# Nanobody substitutions along a strand and its neighbouring helices

The binder covered a patch made of an exposed strand, the short loop leading into it and parts of two helices, where charged side chains lay beside a small hydrophobic surface. The patch belonged to a tyrosine specific protein phosphatases domain-containing protein from Hyphomicrobiales, and the binder was a nanobody of 123 residues. All structures and binding changes described here were computed, not measured.

Target sequence: MTTAPITPISRIEVPGAGTIGMMPCPGRSASILAEVSKLEELGVDVVVSLMQDQEFPDLSGFSEVLRSSEIEWIRLPIVPNSIPDAASDWNLVRSVLINRITNGKFVAIHCWGGLGRTGMIAADLLTAFSHEPSDAITLVRQVRPGTIESEAQERWISRTHSPR

Starting nanobody: DVQLVESGGGLVQPGGSLRLSCAASGRTSKVRTMGWFRQAPGKEREFIGAIVVGDGLTYYALSEKGRFTISRDNSKNTLYLQMNSLRPEDTAVYYCAADRVITIANRGGFYYWGQGTLVTVSS

Residues were numbered sequentially along each chain, without an antibody numbering scheme. Both chains happened to have an Arg100.

In the starting model, the binder's CDR3 loop lay along the strand, with Ile102 making backbone hydrogen bonds to target Trp73 and Arg75. CDR2 faced the helix bearing target Leu92 and Arg100, while CDR1 reached target Glu70 and Glu72. Each variant carried one substitution in the binder and was compared with the working design, meaning the best sequence up to that point.

## CDR2 against the helix

Gly54Leu was predicted to make binding much stronger. Glycine at this CDR2 position had made no lasting contact with the target, whereas leucine just reached target Glu72 and Arg100. Elsewhere, binder Arg100 stopped resting against target Arg67. Such light contacts hardly explained so large a gain, although leucine may have filled an empty space or restricted a flexible loop. Leu54 entered the working design.

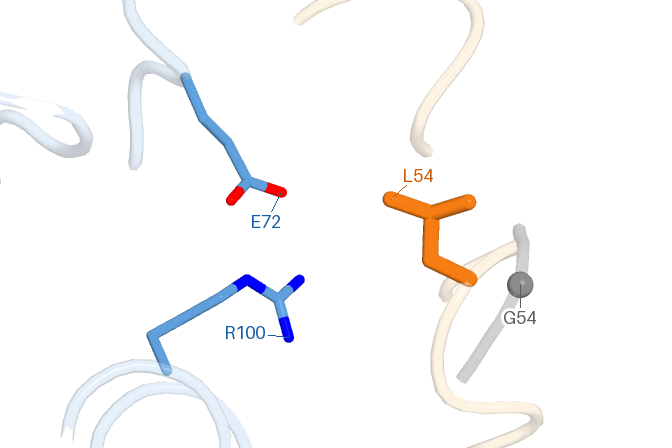
Gly54Leu near target Glu72 and Arg100, with the old residue in gray, the new side chain in orange and target residues in blue. Only one of the repeated predictions is pictured each time, with dashes for its possible hydrogen bonds; a bond that most other predictions lack is treated as absent in the text.

Variant Tyr59Trp behaved in the model much like the working design. Both aromatic side chains lay against target Leu92, and binder Arg100 gained a hydrogen bond to the backbone of target Arg67. The larger ring found no new partner, which suggested that tyrosine already covered the available surface. Tyr59 stayed.

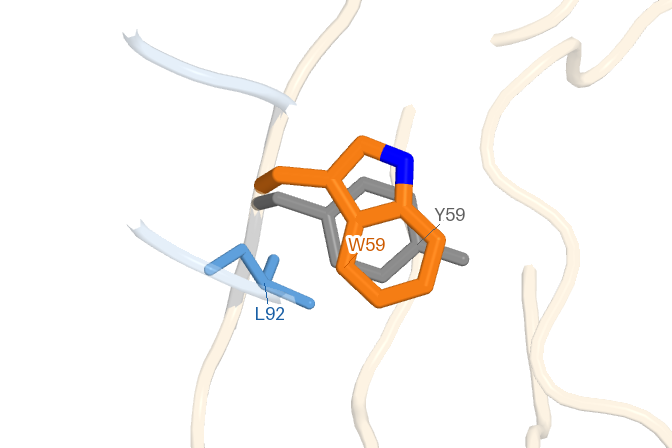
Tyr59Trp beside target Leu92.

## Charged residues around the strand and loop

For Asp99Leu, the computed outcome was a large loss of binding. The CDR3 aspartate had formed a salt bridge with target Arg67, and leucine found no stable contact in its place. Binder Val101 also came away from target Arg67, and binder Ile104 from target Val93. The aspartate may therefore have helped to seat the loop as well as pairing with a charge, and it was retained.

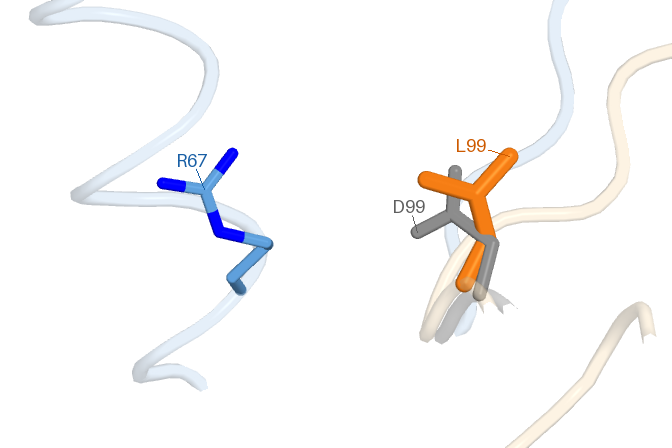
Asp99Leu near target Arg67.

With Lys30Arg, binding held about steady, according to the model. Arginine preserved the CDR1 salt bridge to target Glu70 and added hydrogen bonds to the backbone of target Ser68 and Ser69. Binder Arg100 also bonded to the backbone of target Arg67. Surface hydrogen bonds compete with water, which may be why these brought no clear benefit. The working design kept Lys30.

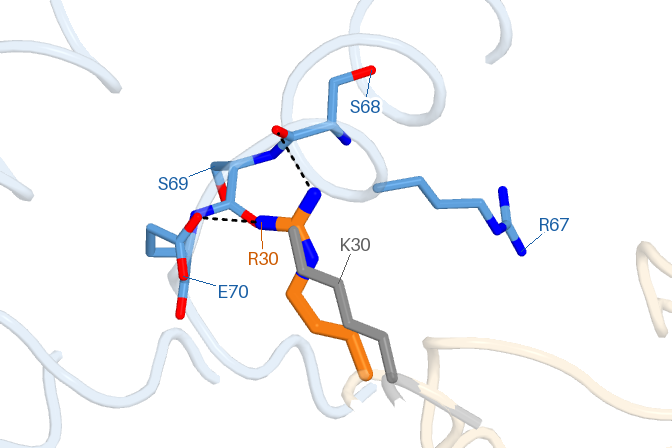
Lys30Arg alongside target Arg67, Ser68, Ser69 and Glu70.

Once Thr103Asp was in the sequence, predicted affinity was higher. Threonine in CDR3 had rested against Arg75 on the target strand, and aspartate kept that contact while adding a salt bridge. Elsewhere, binder Arg100 gained a hydrogen bond to the backbone of target Arg67, and binder Arg107 lost a salt bridge to target Asp89. The likely benefit came from placing a negative charge where the binder already touched a positive one. Asp103 was carried forward.

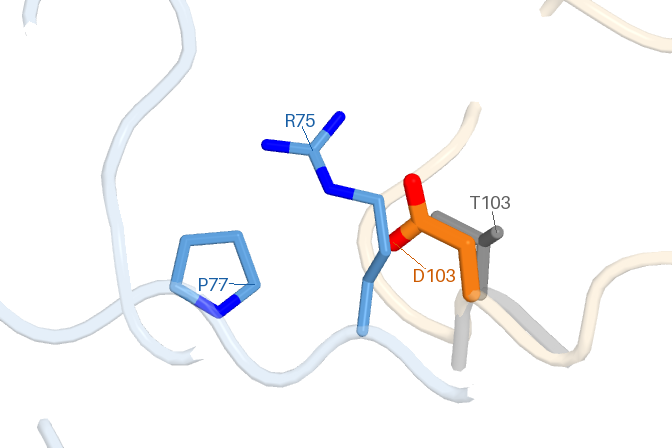
Thr103Asp with target Arg75 and Pro77.

When Lys30Glu was introduced, the model showed essentially steady binding. Reversing the charge removed the salt bridge to target Glu70 and left position 30 without a regular partner, while binder Arg100 settled against target Arg67. Together with the arginine variant, this suggested that the bridge to the target loop contributed little. The substitution was not kept.

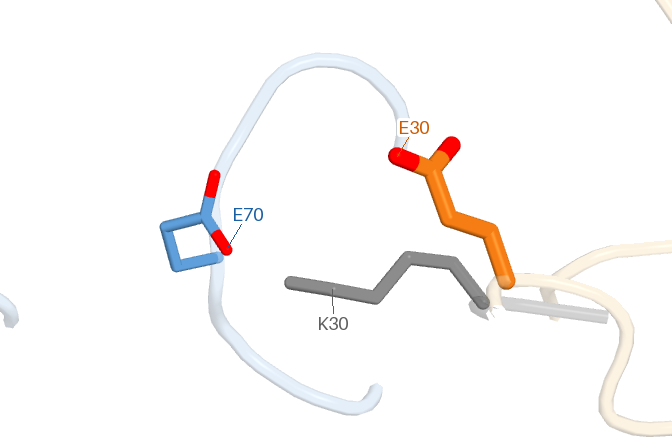
Lys30Glu near target Glu70.

## Around target Arg67 and Arg100

The prediction for Tyr111Asp was stronger binding. The CDR3 tyrosine had leaned on target Arg67, and aspartate replaced that contact with a salt bridge. Binder Leu54 now lay against target Arg100, and binder Lys30 bonded to the backbone of target Ser68. Meanwhile, binder Arg32 lost its salt bridge to target Glu72, and binder Arg100 lost its hydrogen bond to the backbone of target Arg67, ending up near that residue's positive charge.

Amid these shifts, the simplest reading was that target Arg67 suited an acidic partner better than an aromatic one. Asp111 joined the working design.

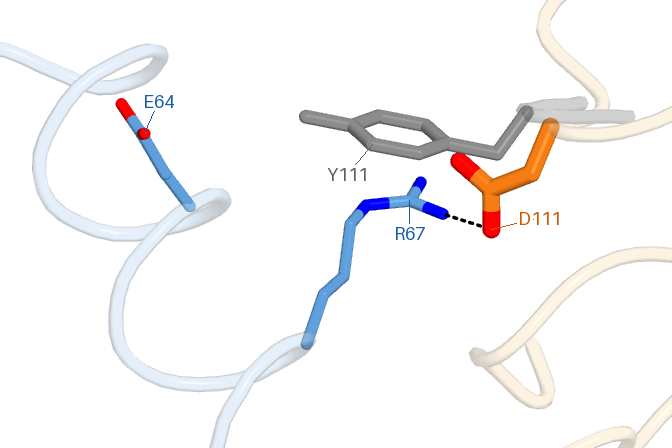
Tyr111Asp with target Glu64 and Arg67.

Variant Arg100Glu was modelled as roughly equivalent to the working design. The binder's arginine had pressed against target Arg67 despite their like charges. Glutamate removed that repulsion but only grazed Arg67, forming no salt bridge.

Binder Arg32 regained its bridge to target Glu72, while binder Leu54 drew away from target Arg100. Binder Lys30 lost its bridge to target Glu70 and moved its hydrogen bond from the backbone of target Ser68 to that of Arg67. These changes may have offset one another, and the binder kept its arginine.

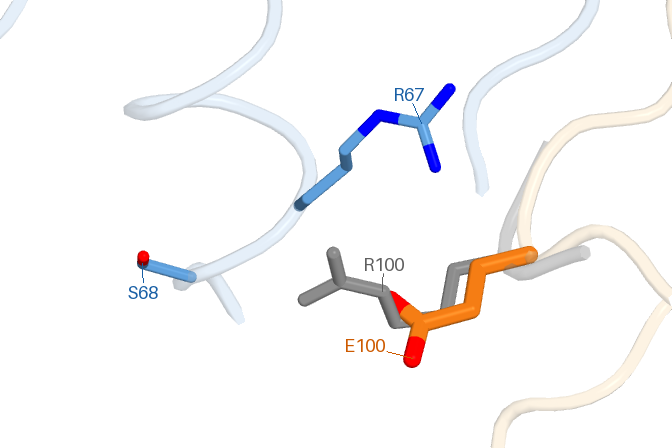
Binder Arg100Glu near target Arg67 and Ser68.

For Arg100Asp, the computed outcome against the working design was a wash. The shorter acid also made only glancing contact with target Arg67, and binder Lys30, Arg32 and Leu54 shifted as they had with glutamate. An opposite charge nearby was apparently not enough without the geometry for pairing. The working design was unchanged.

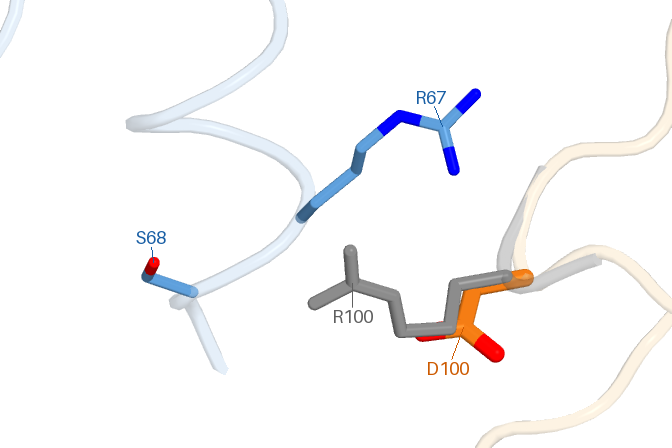
Binder Arg100Asp near target Arg67 and Ser68.

With Asp55Ile, modelled binding dropped sharply. The CDR2 aspartate had touched target Val96 and formed a salt bridge with target Arg100. Isoleucine still touched Val96 and also reached target Asn99, but the bridge was gone, as was the hydrogen bond from binder Lys30 to target Ser68. Added packing seemed a poor exchange for the charge pair on this helix, and Asp55 remained.

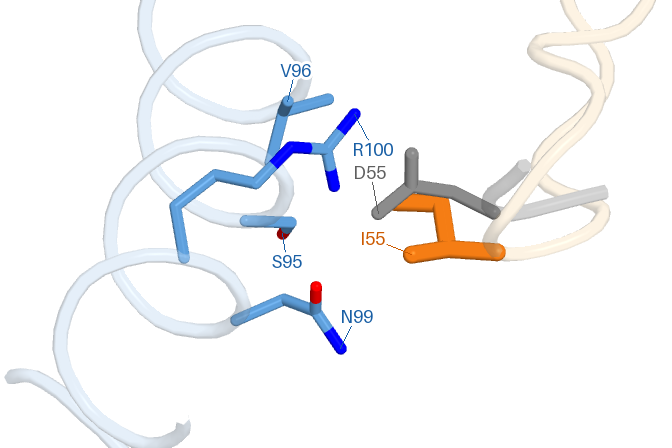
Asp55Ile facing target Ser95, Val96, Asn99 and Arg100.

Once Arg100His was in the binder, expected affinity was about the same. Histidine kept contact with target Arg67 without the like-charge pairing, lay against target Ser63 and Trp73, and made hydrogen bonds to the side chain and backbone of Ser63. In return, binder Asp99 lost its salt bridge to target Arg67, binder Val101 lost contact with that same residue, and binder Leu54 eased off target Arg100.

The new contacts may have compensated for the old ones. The result also hinted that the cost of Asp99Leu had involved more than a missing bridge. Histidine was not adopted.

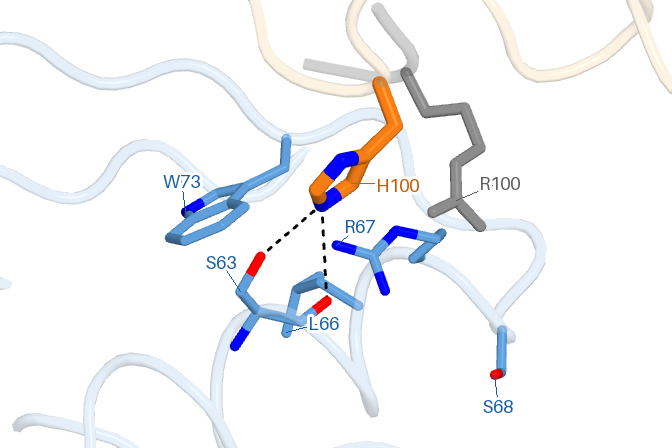
Binder Arg100His among target Ser63, Leu66, Arg67, Ser68 and Trp73.

## The surfaces at target Leu92 and Trp73

Introducing Leu57Asp gave looser binding in the model. Both the old and the new CDR2 side chains touched target Leu92, so the contacts alone did not explain the difference. Chemistry offered a likely reason: two leucines shield each other from water, whereas aspartate against leucine gives up hydration without gaining a polar partner. Leu57 was retained.

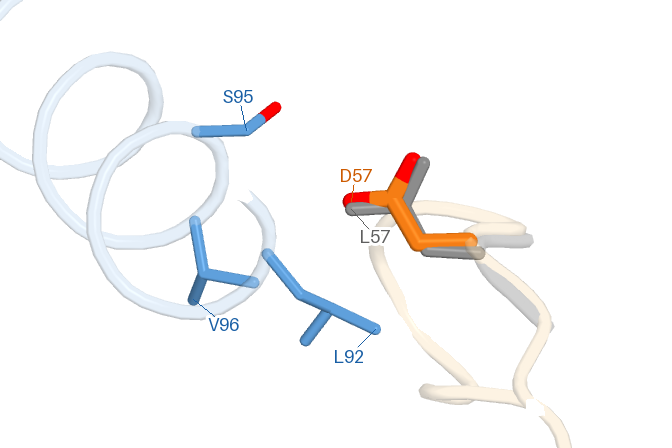
Leu57Asp beside target Leu92, Ser95 and Val96.

Thr58Glu was predicted to make little difference to binding. Threonine and glutamate each only brushed target Leu92, and elsewhere binder Asp111 fitted more closely against target Arg67. Unlike its neighbour at position 57, this CDR2 residue probably lay too far from the hydrophobic surface for a charge to matter. Thr58 stayed.

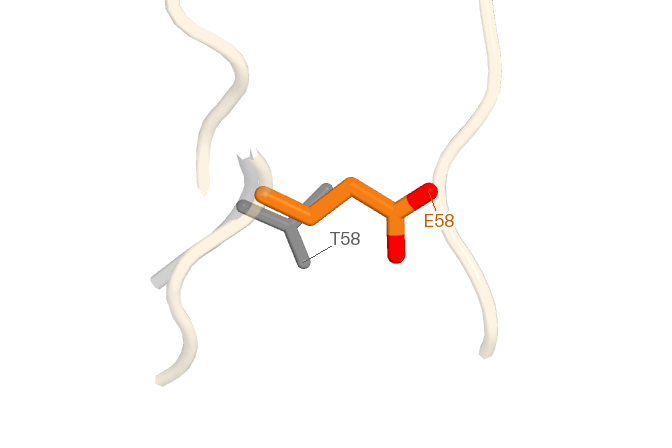
Thr58Glu, with no target residue close enough to be drawn.

Variant Arg100Trp behaved, by computation, as an equal of the working design. Where the binder's arginine had met target Arg67, tryptophan spread across target Ser63, Leu66, Arg67 and Trp73. Binder Lys30, Arg32 and Leu54 rearranged as they had with the acidic substitutions here. Since neither a broader surface nor a change of charge had helped, the position appeared to be tolerant, and arginine was left in place.

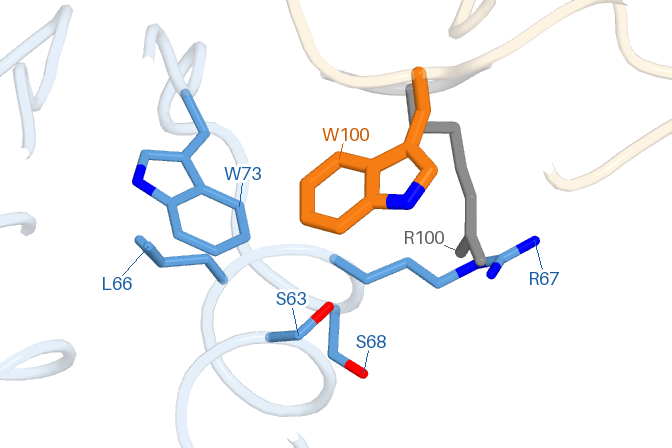
Binder Arg100Trp among target Ser63, Leu66, Arg67, Ser68 and Trp73.

## Along the helix and the adjacent strand

For Ile104Tyr, the predicted outcome was a large loss of binding. The CDR3 isoleucine had nestled against Asp89, Leu92 and Val93 on the target helix. Tyrosine kept only the Asp89 contact, and binder Leu54 no longer rested on target Arg100. The long ring with its polar tip may have been unable to fit the space that isoleucine occupied. Ile104 was kept.

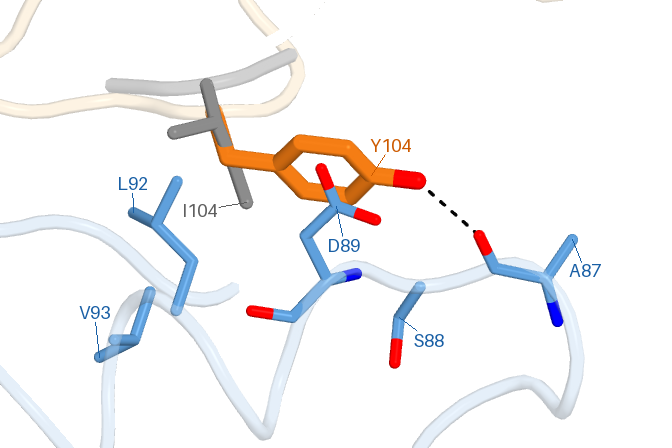
Ile104Tyr with target Ala87, Ser88, Asp89, Leu92 and Val93.

With Arg32Gln, binding fell, according to the model. Both CDR1 side chains lay against target Glu72, and no change in contacts accounted for the loss. Arginine had bridged to that glutamate in several other models, so its charge may have provided attraction even without a close pairing. Arg32 remained.

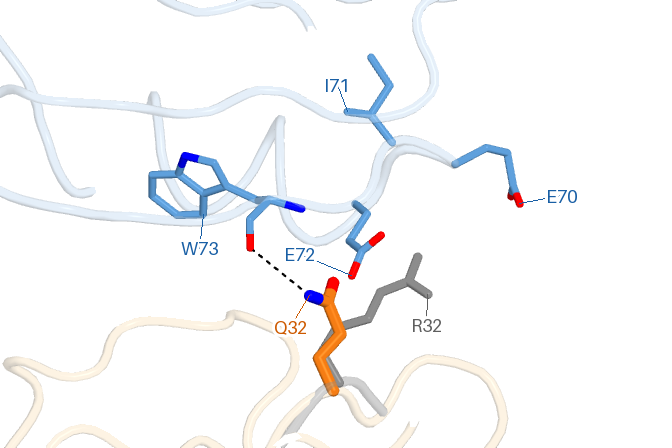
Arg32Gln beside target Glu70, Ile71, Glu72 and Trp73.

Once Ile104Ala was in place, computed affinity was essentially unchanged. Alanine touched target Asp89 but fell short of Leu92 and Val93. Binder Val52 came into contact with target Leu92, and binder Asp111 settled against target Arg67.

Alanine and tyrosine had thus given up the same contacts at position 104 with very different results. This pointed to bulk as the more likely problem with tyrosine, although Val52 may also have covered for the smaller residue. The working design kept isoleucine.

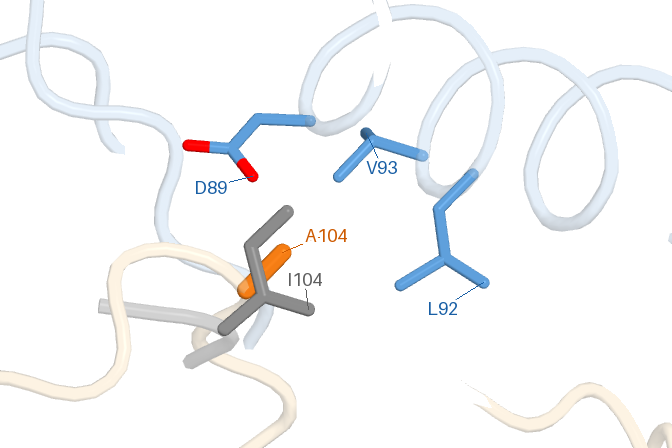
Ile104Ala with target Asp89, Leu92 and Val93.

When Asp55Lys was introduced, the model showed far looser binding. Lysine touched target Asn99 but lost both the contact with target Val96 and the salt bridge to target Arg100. Repulsion may have contributed, but neutral isoleucine had also fared badly, so the missing acid was the explanation that fitted both variants. Asp55 was retained.

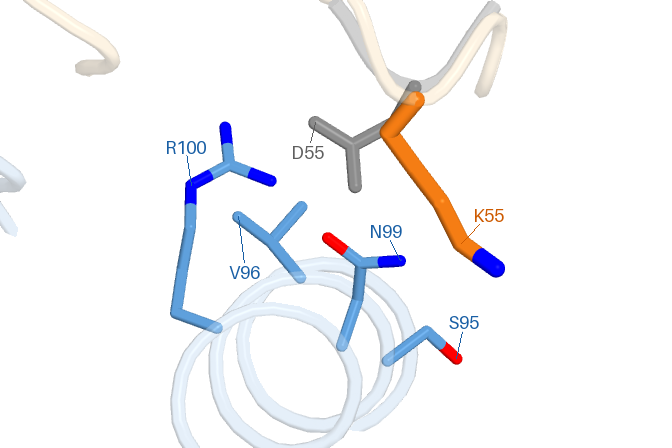
Asp55Lys facing target Ser95, Val96, Asn99 and Arg100.

## The interface as a whole

The best design combined Gly54Leu, Thr103Asp and Tyr111Asp. It was predicted to bind far better than the starting nanobody, and its interface was modelled with confidence.

Final nanobody: DVQLVESGGGLVQPGGSLRLSCAASGRTSKVRTMGWFRQAPGKEREFIGAIVVLDGLTYYALSEKGRFTISRDNSKNTLYLQMNSLRPEDTAVYYCAADRVIDIANRGGFDYWGQGTLVTVSS

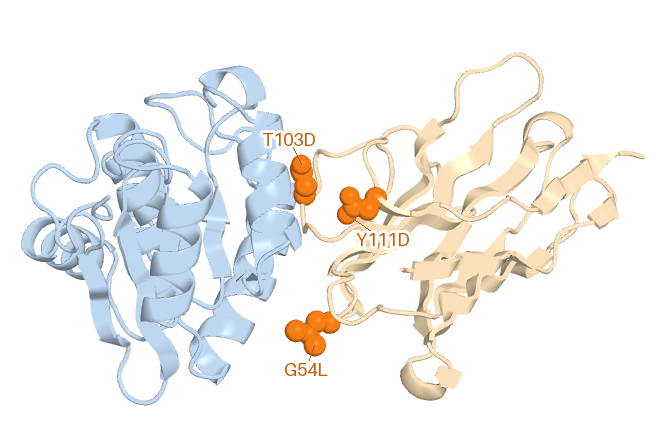
The final complex, with the target in pale blue, the binder in pale orange and the side chains that differ from the start as orange spheres.

The predictions favored a binder that laid its CDR3 backbone along the target strand at Ile102 and met the surrounding arginines with well-placed acids. Binder Asp55 paired with target Arg100, Asp103 with target Arg75, and both Asp99 and Asp111 with target Arg67. They also favored leucine over glycine at binder position 54, a hydrophobic residue at 57 against target Leu92, arginine at 32 near target Glu72, and a small or medium aliphatic side chain at 104.

The changes to avoid, on these predictions, were above all removing the acid at 55 or 99 and placing a ring as large as tyrosine at 104, followed by putting an acid at 57 or neutralizing 32. Binder positions 30, 58, 59 and 100 accepted the substitutions tried without clear gain or loss, even when new contacts appeared.